Fitting a minibinder to a Suppressor of fused-like domain

How does a small protein hold on to a surface made of strands, flanking helices and loops, where greasy side chains lie among charged ones? Polar groups that give up water need new partners, and nonpolar patches need a matching shape. That is the problem posed by our target, a Suppressor of fused-like domain-containing protein from Gammaproteobacteria.

The target sequence is: MTLTTHIEKHLGKIDKGWALKDEQLPIQVVRFRNQPFEGVTTYVTLGLSDHLLNLKEDKDVLQELVFSTYDRYPSEQIASFMVTFAEYLLSKKRGLLRGDVVGPSSPLIPGVSVNGVYASIPVFFDDDFYVYEGGQLSTVLVWLLPLLDDECSFVKQNGWNSFEDMLESKDPDLLDLDRLSVCP

Our first lead is a 71-residue minibinder: RRLVEYDFSEFVDALREFGRRKGVEVVIDSSRAIVDTDLEKLSEEDREELRRIKIPTLIFVRYDGEYEEVE

The two are predicted to dock like this:
Amino acid sequence: MTLTTHIEKHLGKIDKGWALKDEQLPIQVVRFRNQPFEGVTTYVTLGLSDHLLNLKEDKDVLQELVFSTYDRYPSEQIASFMVTFAEYLLSKKRGLLRGDVVGPSSPLIPGVSVNGVYASIPVFFDDDFYVYEGGQLSTVLVWLLPLLDDECSFVKQNGWNSFEDMLESKDPDLLDLDRLSVCP
Amino acid sequence: RRLVEYDFSEFVDALREFGRRKGVEVVIDSSRAIVDTDLEKLSEEDREELRRIKIPTLIFVRYDGEYEEVE
Repeated sequence: MTLTTHIEKHLGKIDKGWALKDEQLPIQVVRFRNQPFEGVTTYVTLGLSDHLLNLKEDKDVLQELVFSTYDRYPSEQIASFMVTFAEYLLSKKRGLLRGDVVGPSSPLIPGVSVNGVYASIPVFFDDDFYVYEGGQLSTVLVWLLPLLDDECSFVKQNGWNSFEDMLESKDPDLLDLDRLSVCP
Repeated sequence: RRLVEYDFSEFVDALREFGRRKGVEVVIDSSRAIVDTDLEKLSEEDREELRRIKIPTLIFVRYDGEYEEVE
């Protein structure tokens, strides 16, 4: 079973894809409509896992990125964000651990307030989804949780356990790129 | 740099149908699509068909123990 087949097993059929023109071994972004439920679209990278990324203490990992949001957000802008973010990780040879924050930076897409990324487990889907074991090394599917400015600061100052406790308590709409911060 | 949008299901269906008709294995994995057969088993018409199927995903055909990108 290939990585693509693994993802399709959990998310259904890919309808659209985006890739950079004329790139050798390009990173692609593929789209799944109505996942995890109607009105939501999930995007997954294909190709980031062709490259070893480094974690702390020189451990290596294979990863792909997952992003879920409402249908009203333009797919081309989401795909552009994901390709750009994946290329950033490649340029730094940087793997992501649960709780890692990248940002704050510019808005993830034009017109939204979220400007950071929190590396998480894709909790909307089955536990079997987030690890693909069909290759020589396992590939981890990392959910990119959009953050606001003060949430990025909160995680850096207080740690990811405290942040996840706050998410559980406040239960914000993580699919809404126009959501309010959970920080007081 | 420029993202190109493509219909992934049309791509996959076309490539798998090619594999079924020619009796060759097709593997679509990550950034690649591989038509796993010797080049001499593909006619020029077959190669032209693969070029029409090709989208931003790389398509390789086996050649003498290696893979060659379909141009």

Every structure here is computed, and every verdict on binding is a prediction from the modeled interface, not a measurement.

We begin with the binder swaps R2Y+L3I+E5A+D7H, in and beside its first strand. R2 pairs backbones with target K21, L3 rests against target A19, L20, A79, S80 and V83, E5 forms a salt bridge with target K16, and D7 grazes the surface. The mutant is predicted to impair binding. It has no reliable pose, so we can only suspect the lost charge pair or the altered shape at position 3.

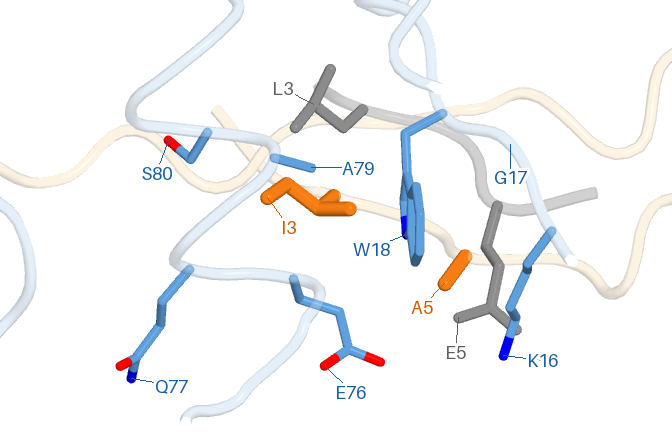
L3I+E5A near target K16, W18, A79 and S80, with old side chains gray, new ones orange and target residues blue. The close-ups each come from a single predicted structure, whose polar contacts are dashed; a bond that most other predictions lack is treated as absent in the text.

Next comes L3F+F8P+D29L+S30W. Besides L3, this replaces F8, which lies on target I14 and V30, D29, which touches target T2, and S30, which hydrogen-bonds to target Q28, G47 and D50. The calculation disfavors it and gives no trustworthy placement. Proline cannot donate a backbone hydrogen bond and tryptophan is bulky, but neither swap is tested alone.

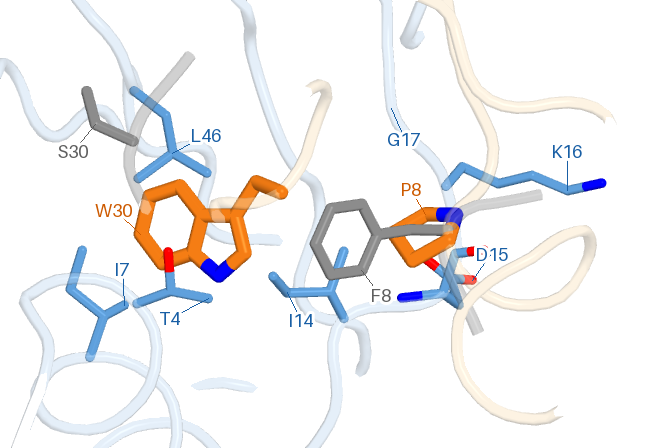
S30W+F8P, overlaid on the lead's pose, near target T4, I14, D15 and L46.

Now take V4M+F8Y+S30G+E71R. V4 pairs with the backbone of target A19 and leans on target K21, F8 and S30 sit as before, and E71 has no lasting partner. This mutant is predicted to improve binding greatly, and it becomes the current lead. M4 keeps the backbone pairing, Y8 keeps the phenylalanine's contacts, and R71 only brushes the target. G30 now bonds through its backbone to target T4. Elsewhere, binder D29 bonds to the backbone of target L3, binder R2 forms a salt bridge with target E76, and binder P56 meets target Q28. Glycine may let its loop settle differently, though the credit belongs to the whole set.

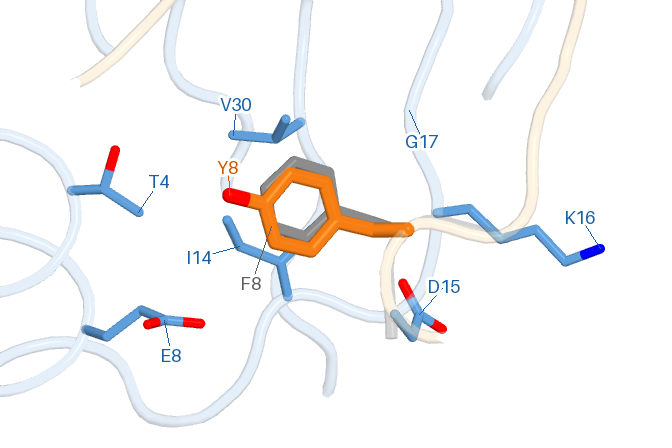
F8Y among target I14, D15, K16 and V30.

On that background we have L3H+Y6R+D29R+L58I. L3 occupies its largely nonpolar patch, Y6 lies along target G17 and W18 and bonds to target Q28, D29 holds target T2 and L3, and L58 covers target Q24, L25 and P26. The combination is predicted to be very harmful. No dependable pose emerges, perhaps because polar and charged groups arrive where leucine and an aromatic ring had packed.

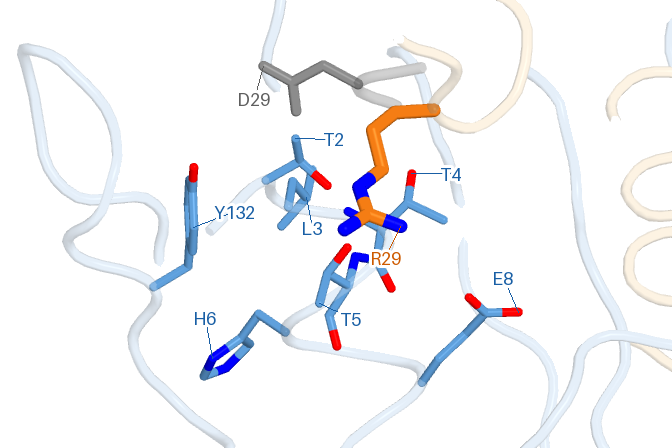
D29R, overlaid on the lead's pose, beside target T2, L3 and T4.

In R2N+I55Q+L58P+D64N, the outgoing R2 pairs with target E76, I55 touches target K21, L58 covers target Q24 through P26, and D64 makes no steady contact. The calculation disfavors the mutant. N2 gains a backbone bond to target K21, but Q55 and P58 lose hold of the target, and the salt bridges from binder positions 1, 2 and 32 to target E23, E76 and D50 disappear. Those losses probably outweigh the gain.

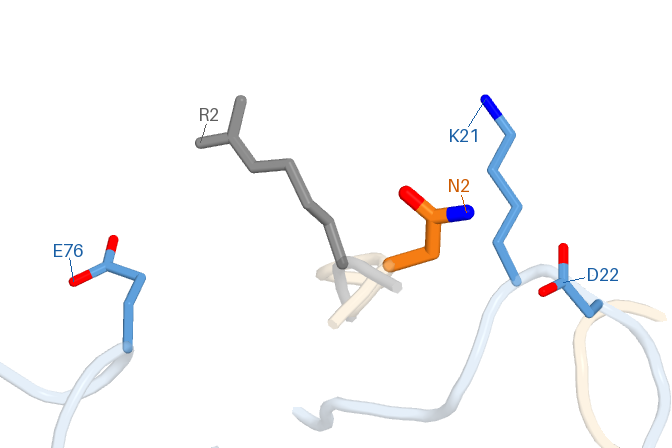
R2N with target K21, D22 and E76.

Consider a single swap, I28F, in the binder's second strand, where isoleucine only skims target T2 and T4. It is predicted to be helpful, and we carry it forward. F28 packs against target T4 and bonds through its backbone to target T2. Binder E5 gains a hydrogen bond to target W18 and binder Y8 reaches target K16, although salt bridges to target E76 and D50 are lost. The larger ring seems to fill space that isoleucine left open.

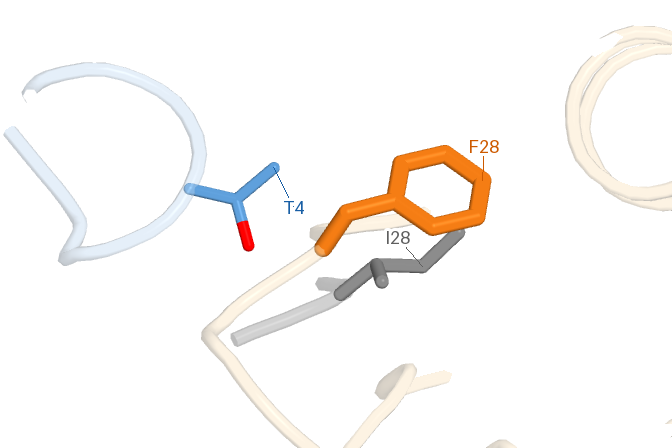
I28F beside target T4.

The mutant M4F+Y6N+F28D+T57N replaces that ring, along with M4 opposite target A19, and Y6 and T57, which both bond to target Q28. It is strongly disfavored by the calculation. There is no credible pose to inspect, but trading aromatic packing at positions 6 and 28 for small polar groups is a plausible cause.

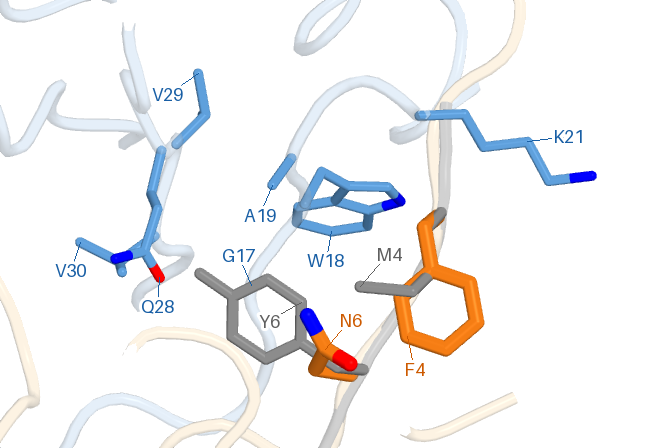
Y6N+M4F near target G17, W18, A19, K21 and Q28.

What about E5T+Y6V+D7Y+S9F? E5 engages target K16 and W18, Y6 covers target G17 and W18, and D7 and S9 lightly touch target D15. The prediction is that binding is severely impaired. The binder's placement becomes uncertain, possibly because threonine cannot supply the salt bridge and valine cannot match tyrosine's reach.

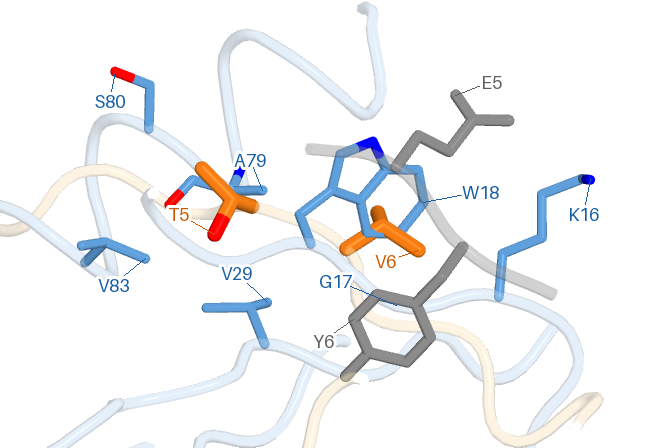
Y6V+E5T, overlaid on the lead's pose, near target K16, G17 and W18.

We turn to R2Q+S9A+V12A+K54R. In the current lead, R2 just grazes target A19 through K21, S9 grazes target I14 and D15, and V12 and K54 have no stable partners on the target. The calculation favors this mutant, which takes over as the current lead. Q2 pairs backbones with target K21, and A9 does so with target D15. Firmer pairing at both ends of the binder's first strand may explain the gain, even though binder R16 now approaches the like charge of target K13.

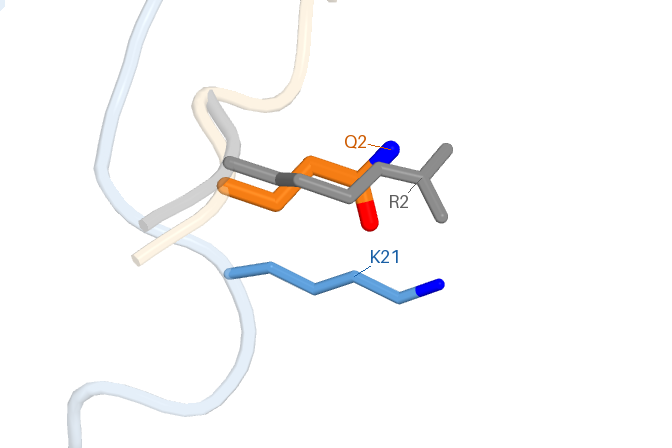
R2Q beside target K21.

Y8Q changes the residue in the binder's first helix that lies against target I14 and K16 and pairs with target D15. It is predicted to be harmful. Glutamine keeps those partners, while target Q28 loses binder P56 and gains a bond to the backbone of binder S31. The local contacts do not explain the result, though a flat ring may cover this patch better than a flexible amide.

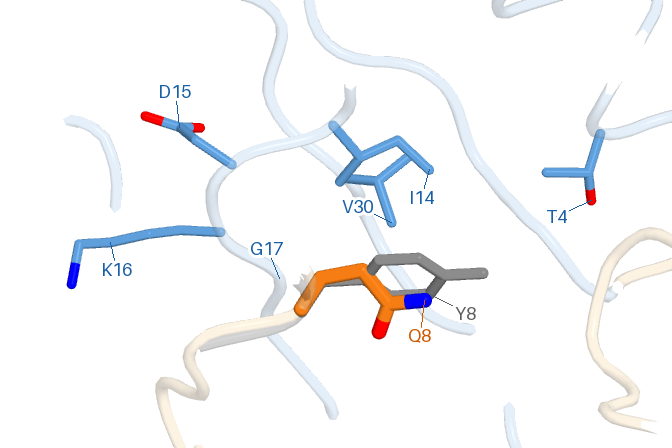
Y8Q among target I14, D15, K16 and V30.

D36E lengthens a binder loop residue that has no regular contact with the target. The swap is predicted to be harmless, with no clear gain, so the current lead stands. Glutamate finds no partner either, which likely explains the indifference.

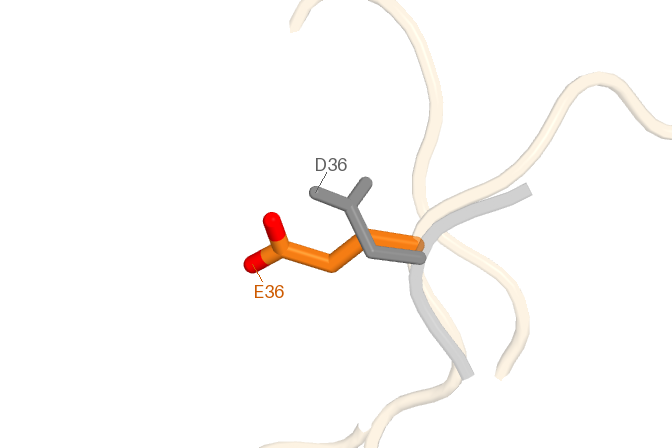
D36E, with no target residue near enough to draw.

S31T adds a methyl group to the loop serine that hydrogen-bonds to target D50. This is predicted to impair binding. T31 packs against target Q28 and L46 instead, while binder P56 loses target Q28 and binder Q2 loses its bond to target K21. The branched side chain may shift the binder enough that new packing, including some by its M4 and A9, cannot repay the losses.

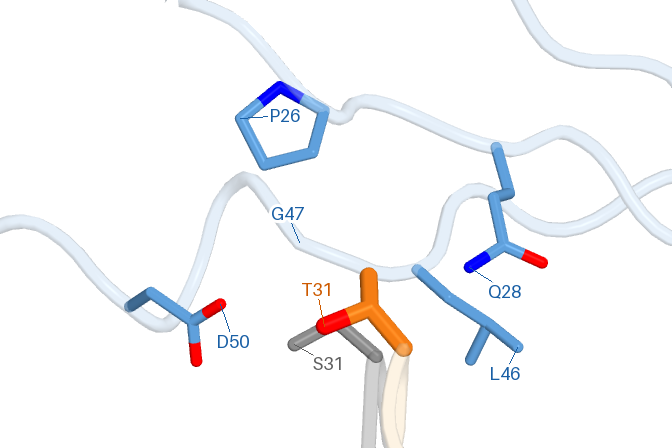
S31T near target Q28, L46, G47 and D50.

At the binder's tip, R1M replaces an arginine that rests on target L20 and forms a salt bridge with target E87. The calculation is neutral, and we keep arginine. Methionine touches target L20, S80 and T84, so added packing apparently offsets the lost charge pair.

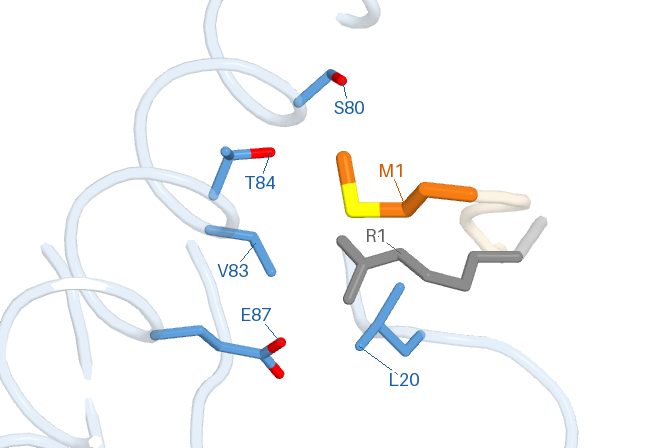
R1M with target L20, S80, T84 and E87.

With M4Y+F28I+D29Y+P56N, the outgoing M4 pairs with target A19, F28 and D29 hold target T2 through T4, and P56 lies on target A19 and Q28. The set is predicted to be very harmful, leaving no convincing pose. Undoing I28F probably contributes, but we cannot separate it from the other swaps.

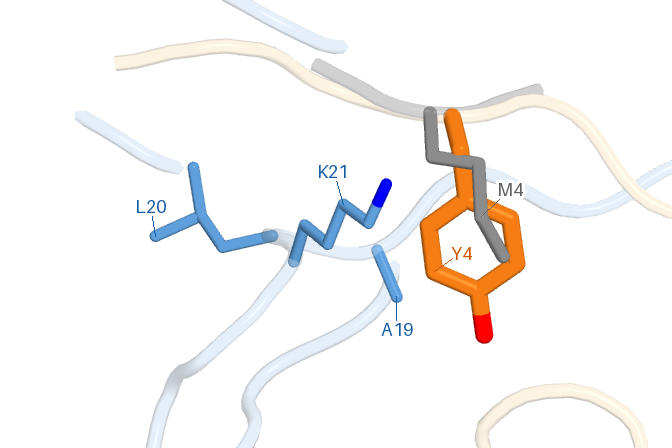
M4Y near target A19, L20 and K21.

Q2V alters the residue whose backbone pairs with target K21. Predicted binding is essentially unchanged, and glutamine stays. Valine makes the same bond, and binder M4 now touches target K21 too. That fits a contact that relies on the main chain.

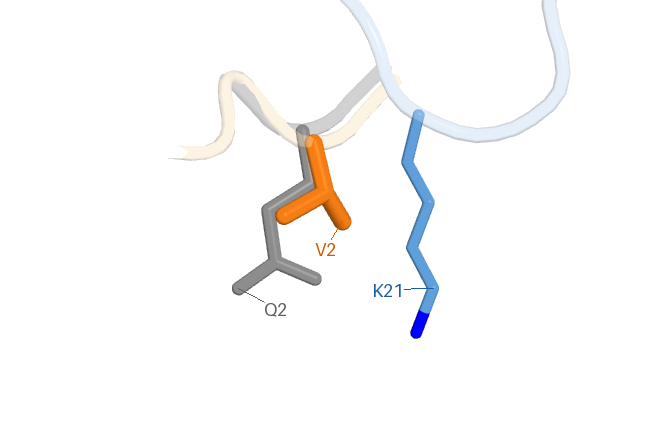
Q2V beside target K21.

The best design overall is therefore the start plus R2Q+V4M+F8Y+S9A+V12A+I28F+S30G+K54R+E71R. Its modeled interface is confident, and it is predicted to bind far better than the start.

Its sequence is: RQLMEYDYAEFADALREFGRRKGVEVVFDGSRAIVDTDLEKLSEEDREELRRIRIPTLIFVRYDGEYEEVR

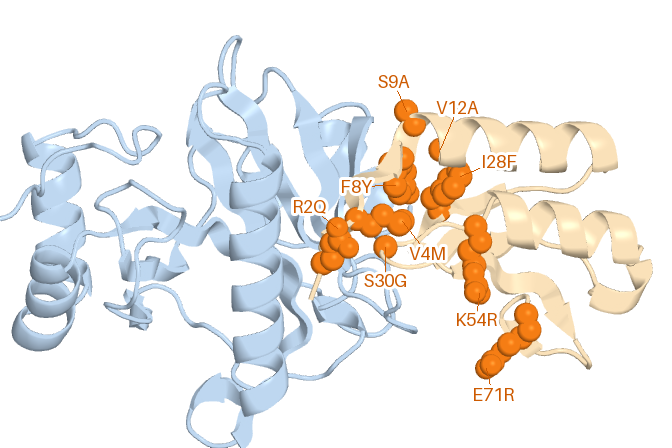
The whole final complex, with the target pale blue, the binder pale orange and side chains that differ from the start as orange spheres.

So what does this target want? The predictions favor a binder whose positions 2, 4, 6, 8 and 9 pair backbones with target K21, A19, G17 and D15. Along that stretch, the favored designs keep leucine at 3 for the nonpolar patch, glutamate at 5 for target K16 and W18, and tyrosine at 6 for target W18 and Q28, although those positions change only in groups. Single swaps give firmer support for aromatic rings at 8, against target I14, and at 28, against target T4, and for serine at 31, facing target D50. Binder D29 and G30 hold the start of the target chain, while binder P56 and T57 meet target Q28.

The predictions leave room for methionine at 1, valine at 2 and glutamate at 36. They advise against glutamine at 8, threonine at 31, and combinations that disturb positions 3, 5 and 6 or strip away the packing around positions 28 and 55 to 58.